# Mutating a minibinder against Cx9C motif-containing protein 4

The starting design is an 82-residue helical minibinder that rests its first two helices against Cx9C motif-containing protein 4.

Target sequence: MSQKDPCQKQACEIQKCLQANNYVESKCAAVLQEMRKCCARYPKGRSICCSGFEREEREREKLKTTSDRIPPPPQ

Starting binder: PEGRAILALAESIIEMLEQAEDREELIEYLKQAREILQSLEILIDMYRRDPDSDEEELRRLRRMYNRLRRVYMAKIRRVRSQ

Backbone model:
């Protein structure tokens, strides 16, 4: 669904992937990574779609070191 | 299953609904919000049926569902009153 937000397409792809995969996030690592890339391009609130993902990224960084370039292992 | 990505989508769509000024924009975001509410309902049900599920995650899913539903209903009423 087309939206004004620069990362809305990635948000839609994540929801579609999760719906198709019973919300098993490891099966959707590629689309989740594309969102991380998009949000890196639009920091500091430049994409409202990214606000929830920026919060989740901060929580993950607190629990582990800065090794976010490695995709989650498949399950 | 996990709810972290859906929780992130829900938090973002709440902010988009609050920011939307144009009727067409608001209607598009309401459609997406309904999809996210449906996903939350499915996740909540999956967590309730699985005795090994993380109860704290279930509480987060329920809290977000109630929060998004409240915003969704307020915006639906505004659209209908126009």
């Amino acid at each position: 669904m087309s939206q004004k937000d620069p990362c809305q397409k990635q948000a839609c792809e994540i929801q579609k992937c999760l719906q198709a995969n019973n919300y098993v996030e490891s099966k959707c690592a590629a689309v989740l990574q594309e969102m991380r890339k998009c949000c890196a391009r639009y920091p500091k609130g430049r994409s409202i779609c990214c606000s929830g993902f920026e919060r989740e990224e901060r929580e993950r960084e607190k629990l582990k070191t800065t090794s976010d370039r490695i995709p989650p292992p498949p399950q | 299953p996990e709810g972290r990505a859906i929780l992130a989508l829900a938090e973002s769509i709440i902010e988009m609904l609050e920011q939307a000024e144009d009727r067409e924009e608001l209607i598009e975001y309401l459609k997406q919000a309904r999809e996210i509410l449906q996903s939350l309902e499915i996740l909540i049900d999956m967590y309730r049926r699985d005795p090994d599920s993380d109860e704290e995650e279930l509480r987060r899913l329920r809290r977000m569902y109630n929060r998004l539903r409240r915003v969704y209903m307020a915006k639906i009423r505004r659209v209908r009153s126009q």

On binder helix 1, Leu9 nestles among target Ala11, Ile14, Gln15 and Phe53, while Ser12 hydrogen-bonds to the target backbone at Cys49 and Gly52. The binder's N-terminus lies along target Glu25, and helix 2 gathers Ser39, Ile42 and Leu43 around target Tyr23.

All structures and effects on binding here are computed from predicted interfaces, not measured. Each mutant is built from and compared with the parent, the best design so far.

## E11R/Q32V/S39G/M46L

Binder Glu11 forms a salt bridge with target Arg55. Binder Gln32 and Ser39 hydrogen-bond to target Gln8 and Tyr23, respectively, and Met46 grazes that tyrosine.

The mutant matches the parent in silico and is set aside. Arg11 pairs with target Glu56, and binder Glu15 takes over the bridge to Arg55. These gains may offset the two lost hydrogen bonds.

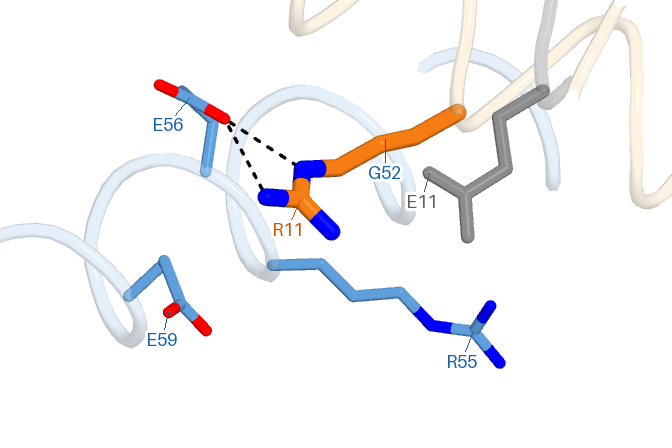
E11R beside target Arg55 and Glu56, with the old side chain gray, the new one orange and target residues blue. The close-ups each come from a single predicted structure, whose polar contacts are dashed; the discussion ignores those that don't recur across predictions.

## P1Y/S12Y/I36H/S39V

Binder Pro1 and Ser39 contact target Tyr23, Ile36 brushes target Gln15, and Ser12 bonds to the target backbone.

This combination underperforms badly in silico, and no reliable pose emerges. A tyrosine plausibly cannot fit where Ser12 approaches the target so closely, although any of the four mutations could contribute.

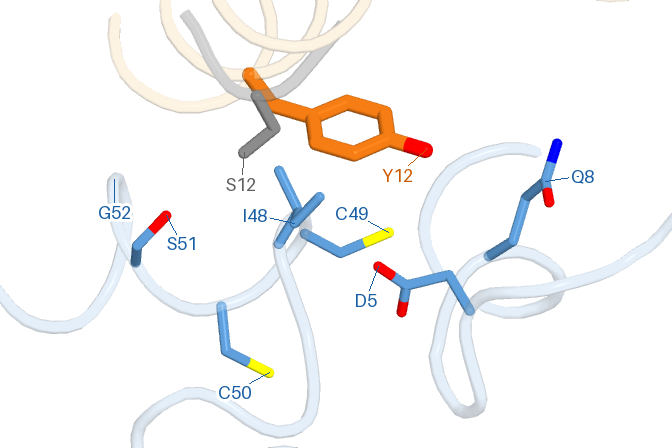
S12Y with target Gln8 and the stretch from Ile48 to Gly52.

## P1I

The binder's first residue, Pro1, leans on target Tyr23.

With isoleucine there, the design underperforms in silico. Ile1 only skims target Asn22 and Tyr23, suggesting that it fits this edge less snugly than the compact proline ring.

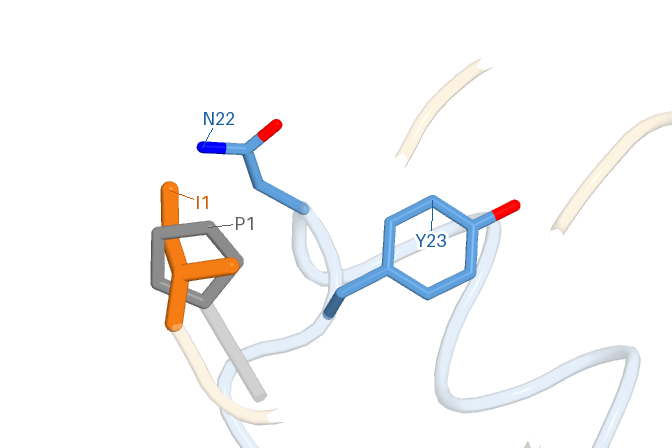
P1I near target Asn22 and Tyr23.

## E15D

Glu15, on binder helix 1, hydrogen-bonds to target Ser51. Aspartate has the same charge and is one carbon shorter.

The mutant outperforms the starting design in silico and becomes the parent. Asp15 keeps the hydrogen bond and adds a salt bridge to target Arg55. The shorter side chain probably holds its carboxylate where it can serve both partners.

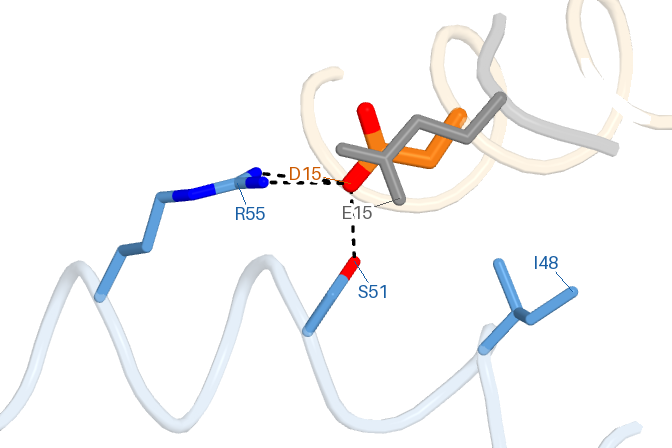
E15D with target Ile48, Ser51 and Arg55.

## E2R/G3R/E11W/D22Q

Binder Glu2 bonds to the backbone of target Tyr23 and Glu25, and Glu11 pairs with target Arg55. Binder Gly3 and Asp22 make only glancing contacts.

Performance in silico is about level, so the parent stays. Arg2 gives up the backbone bonds, but Arg3 makes one to target Tyr23. Trp11 lies against target Gly52 and Arg55 without a salt bridge, which suggests that this bridge is dispensable or its loss is compensated.

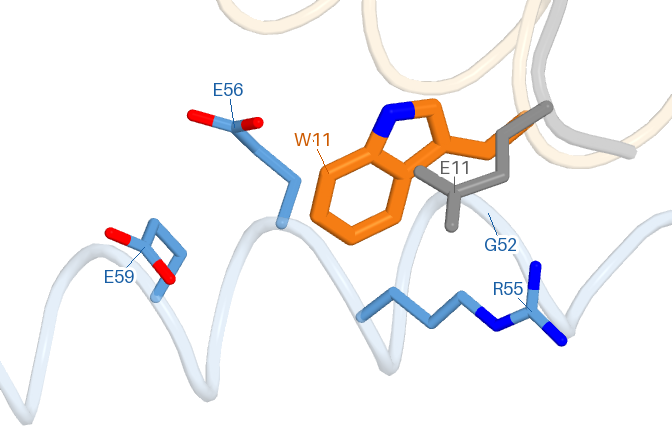
E11W beside target Gly52, Arg55 and Glu56.

## S12D/E25Q/L43S/E57D

Binder Ser12 sits against target Cys49, and Leu43 against target Tyr23. The binder's own Glu25 scarcely reaches target Lys4, and its Glu57, on helix 3, has no lasting contact.

In silico the mutant underperforms by a wide margin, with no dependable pose. Burying a charge beside backbone carbonyls at position 12 is a likely cost, as is shrinking Leu43, but their effects cannot be separated.

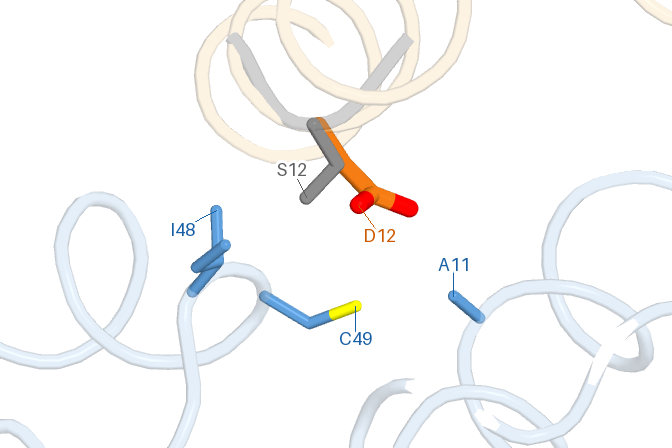
S12D with target Ala11, Ile48 and Cys49, the old binder overlaid on the new pose.

## E11D/I36Y/S39D

Binder Glu11 bridges to target Arg55. On helix 2, Ile36 lightly touches target Gln15, and Ser39 hydrogen-bonds to target Gln15 and Tyr23.

The trio outperforms the parent in silico and is carried forward. Asp11 retains the salt bridge, Asp39 retains both hydrogen bonds, and Tyr36 and Asp39 now press against target Gln15. Fuller coverage of that glutamine may explain the gain, though no single mutation can claim it.

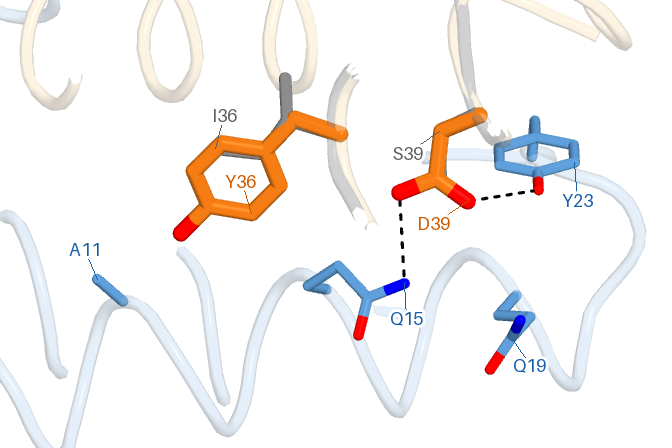
S39D and I36Y facing target Gln15, Gln19 and Tyr23.

## E41Q

Glu41 lies on binder helix 2 and has no persistent partner on the target.

Removing its charge makes little difference in silico, and the mutation is not kept. Gln41 also stays clear of the target, which probably explains the indifference.

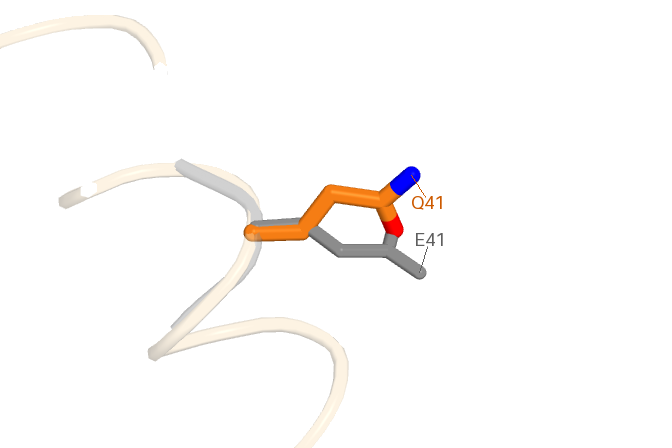
E41Q, with no target residue near enough to draw.

## L9R/E25G/Y36D/M46W

Binder Leu9 occupies the patch around target Ile14 and Phe53, Tyr36 covers target Gln15, and Met46 meets target Tyr23. Binder Glu25 makes no steady contact.

The result severely underperforms in silico and cannot be placed on the target with confidence. The leading suspect is Arg9, which would push a charge into a largely nonpolar site, but the other mutations may share the blame.

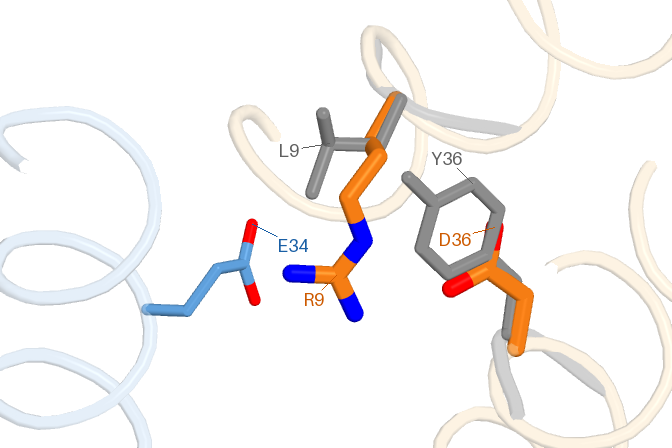
L9R and Y36D with target Glu34, the old binder overlaid on the new pose.

## D11E/D39S/L43M

Binder Asp11 pairs with target Arg55, Asp39 engages target Gln15 and Tyr23, and Leu43 rests on the same tyrosine. Two of these mutations restore starting residues.

The mutant underperforms in silico. Glu11 and Met43 keep their partners, while Ser39 keeps its hydrogen bonds but no longer packs against target Gln15. Binder Ile6 also loses contact with target Leu18 and Tyr23. The result hints that at least one of the aspartates helps.

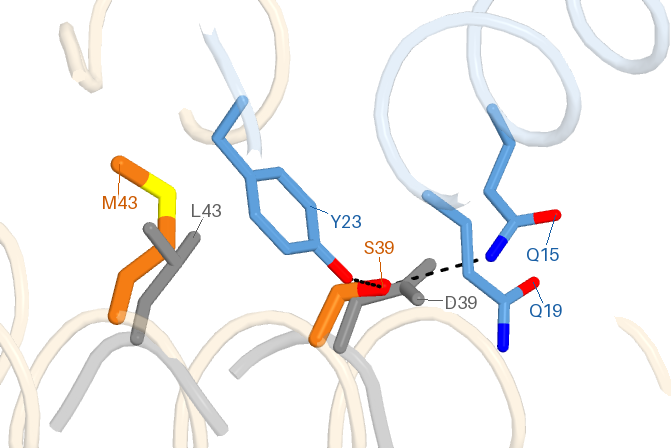
D39S and L43M near target Gln15, Gln19 and Tyr23.

## E2Q

Binder Glu2 hydrogen-bonds to the backbone of target Tyr23 and Glu25, with its negative charge close to that of Glu25.

The swap comes out about even in silico and is not adopted. Gln2 preserves both bonds and removes the like-charge pairing, while binder Ala5 loses its packing against target Glu25. The repulsion may be minor, or its relief may be offset.

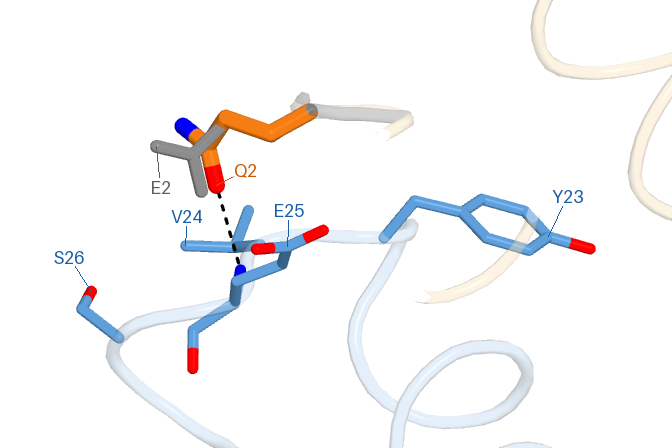
E2Q alongside target Tyr23, Val24 and Glu25.

## D39S/E41R/L43M/N66A

Binder Asp39 contacts target Gln15 and Tyr23, and Leu43 touches the latter. Binder Glu41 and Asn66 have no regular target partners.

In silico, this set underperforms the parent. Ser39 again loses packing against target Gln15, Met43 stays on target Tyr23, and binder Ile6 and Met46 lose contact with that ring. Both mutants containing D39S/L43M fall behind, which points to that pair without separating its members.

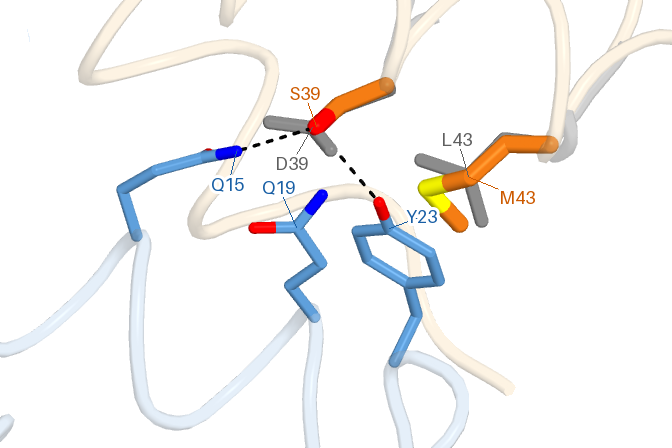
D39S and L43M with target Gln15, Gln19 and Tyr23.

## E2H/D15Y/E28Y/E35Q

Binder Glu2 bonds to the target backbone, Asp15 links target Ser51 and Arg55, and Glu28 hydrogen-bonds to target Gln8. Binder Glu35 just reaches target Gln15 and Gln19.

Replacing all four acids gives a design that underperforms in silico. His2 and Gln35 make only faint contacts, while Tyr15 and Tyr28 lie against target Arg55 and Gln8, respectively. Ring packing apparently does not repay the lost hydrogen bonds and salt bridge.

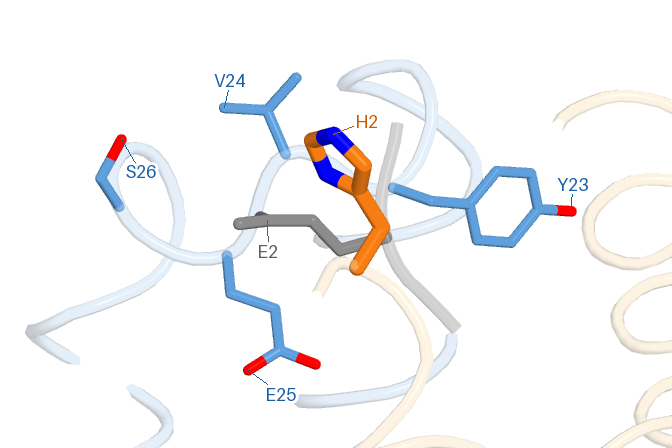
E2H beside target Tyr23, Val24 and Glu25.

## P1S/E2Q/L30I/L43M

Binder Pro1 and Leu43 both touch target Tyr23, Glu2 sits near the like charge of target Glu25, and Leu30 has no stable target contact.

This mutant outperforms the parent in silico and replaces it. Ser1 leaves the tyrosine, Met43 stays on it, and binder Gln2 and Gly3 both hydrogen-bond to target Glu25. Binder Glu35 and Asp39 gain bonds to target Gln15 and Gln19, respectively.

The added bonds may account for the gain. Since E2Q alone is neutral and L43M appears in two underperforming mutants, the benefit likely comes from the other mutations or from the combination.

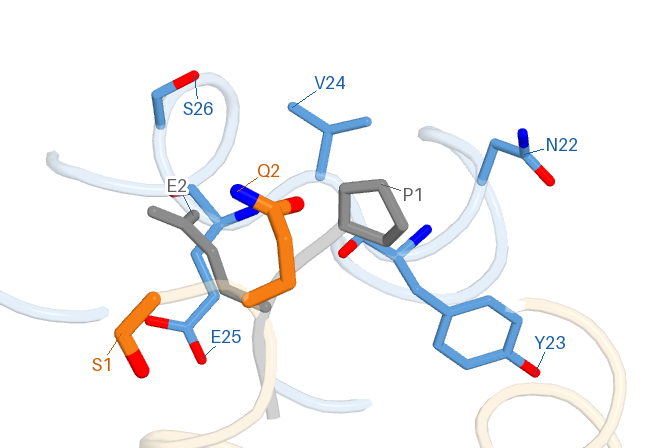
E2Q and P1S along the target stretch from Asn22 to Ser26.

## Q2T/A5P/S12Q/D15H

Binder Gln2 and Ala5 hydrogen-bond to target Glu25, Ser12 to target Cys49 and Gly52, and Asp15 holds target Ser51 and Arg55.

The mutant underperforms heavily in silico, and its pose shifts. Thr2 loses steady contact, Pro5 lies on target Glu25 and Leu32, Gln12 bonds to target Gln8, and His15 meets target Ile48. The backbone bonds from binder residues 3 to 5 vanish. Proline's lack of an amide hydrogen and the extra bulk at position 12 are both plausible causes.

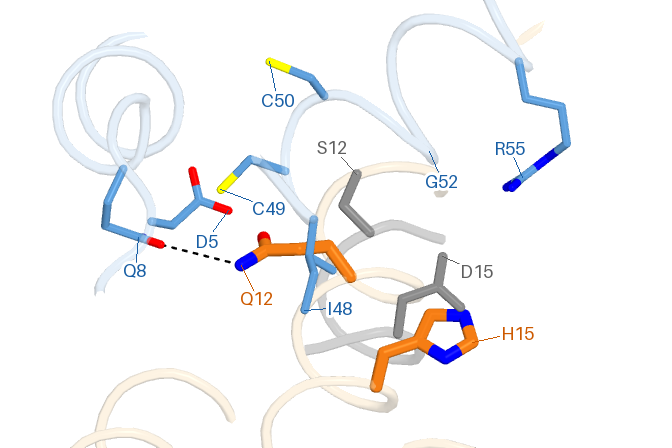
S12Q and D15H among target Gln8, Ile48, Cys49 and Arg55.

## Q2F

Binder Gln2 hydrogen-bonds to the backbone of target Glu25.

Phenylalanine here underperforms in silico. Its ring rests on target Glu25 and Ser26, but the hydrogen bond is gone, as are the backbone bonds from binder Arg4 and Ala5 to that glutamate. New packing by binder Ala5 and Ile6 seems insufficient to compensate.

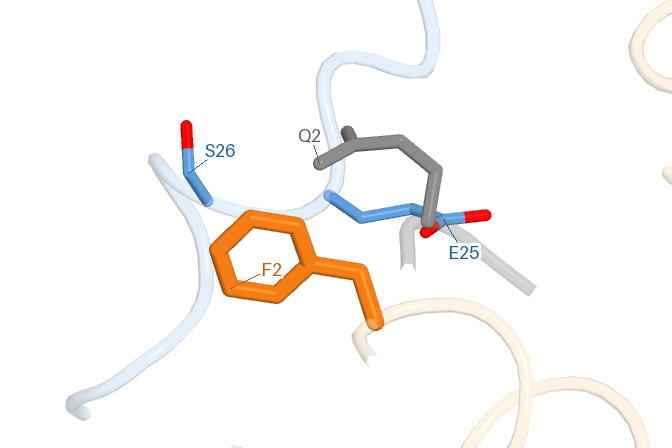
Q2F with target Glu25 and Ser26, the old binder overlaid on the new pose.

## The final design and what the target favors

The best design is P1S/E2Q/E11D/E15D/L30I/I36Y/S39D/L43M. It far outperforms the start in silico, and its interface is predicted with confidence.

Final binder: SQGRAILALADSIIDMLEQAEDREELIEYIKQAREYLQDLEIMIDMYRRDPDSDEEELRRLRRMYNRLRRVYMAKIRRVRSQ

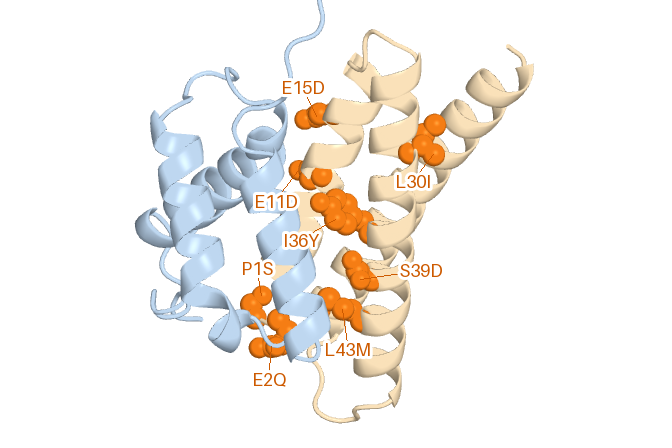
The final complex, with the target pale blue, the binder pale orange and side chains that differ from the start as orange spheres.

On binder helix 1, the predictions favor a nonpolar Leu9 against target Ile14 and Phe53, a small Ser12 bonded to the target backbone, and Met16 over target Ile48 and Cys49. Aspartate at 15, reaching both target Ser51 and Arg55, is the one improvement isolated by a single mutation. Binder position 11 appears more tolerant.

On helix 2, they favor Tyr36 over target Gln15, Asp39 bonded to target Gln15, Gln19 and Tyr23, and nonpolar residues at 42 and 43 against that tyrosine. At the N-terminus, they favor a polar residue such as Gln2, with the backbone of residues 3 to 5 free to hydrogen-bond to target Glu25.

The predictions disfavor isoleucine at binder position 1 and phenylalanine at 2. With less certainty, because the evidence comes from combined mutations, they also argue against charge at 9, bulk or charge at 12, proline at 5 and aromatic rings at 15.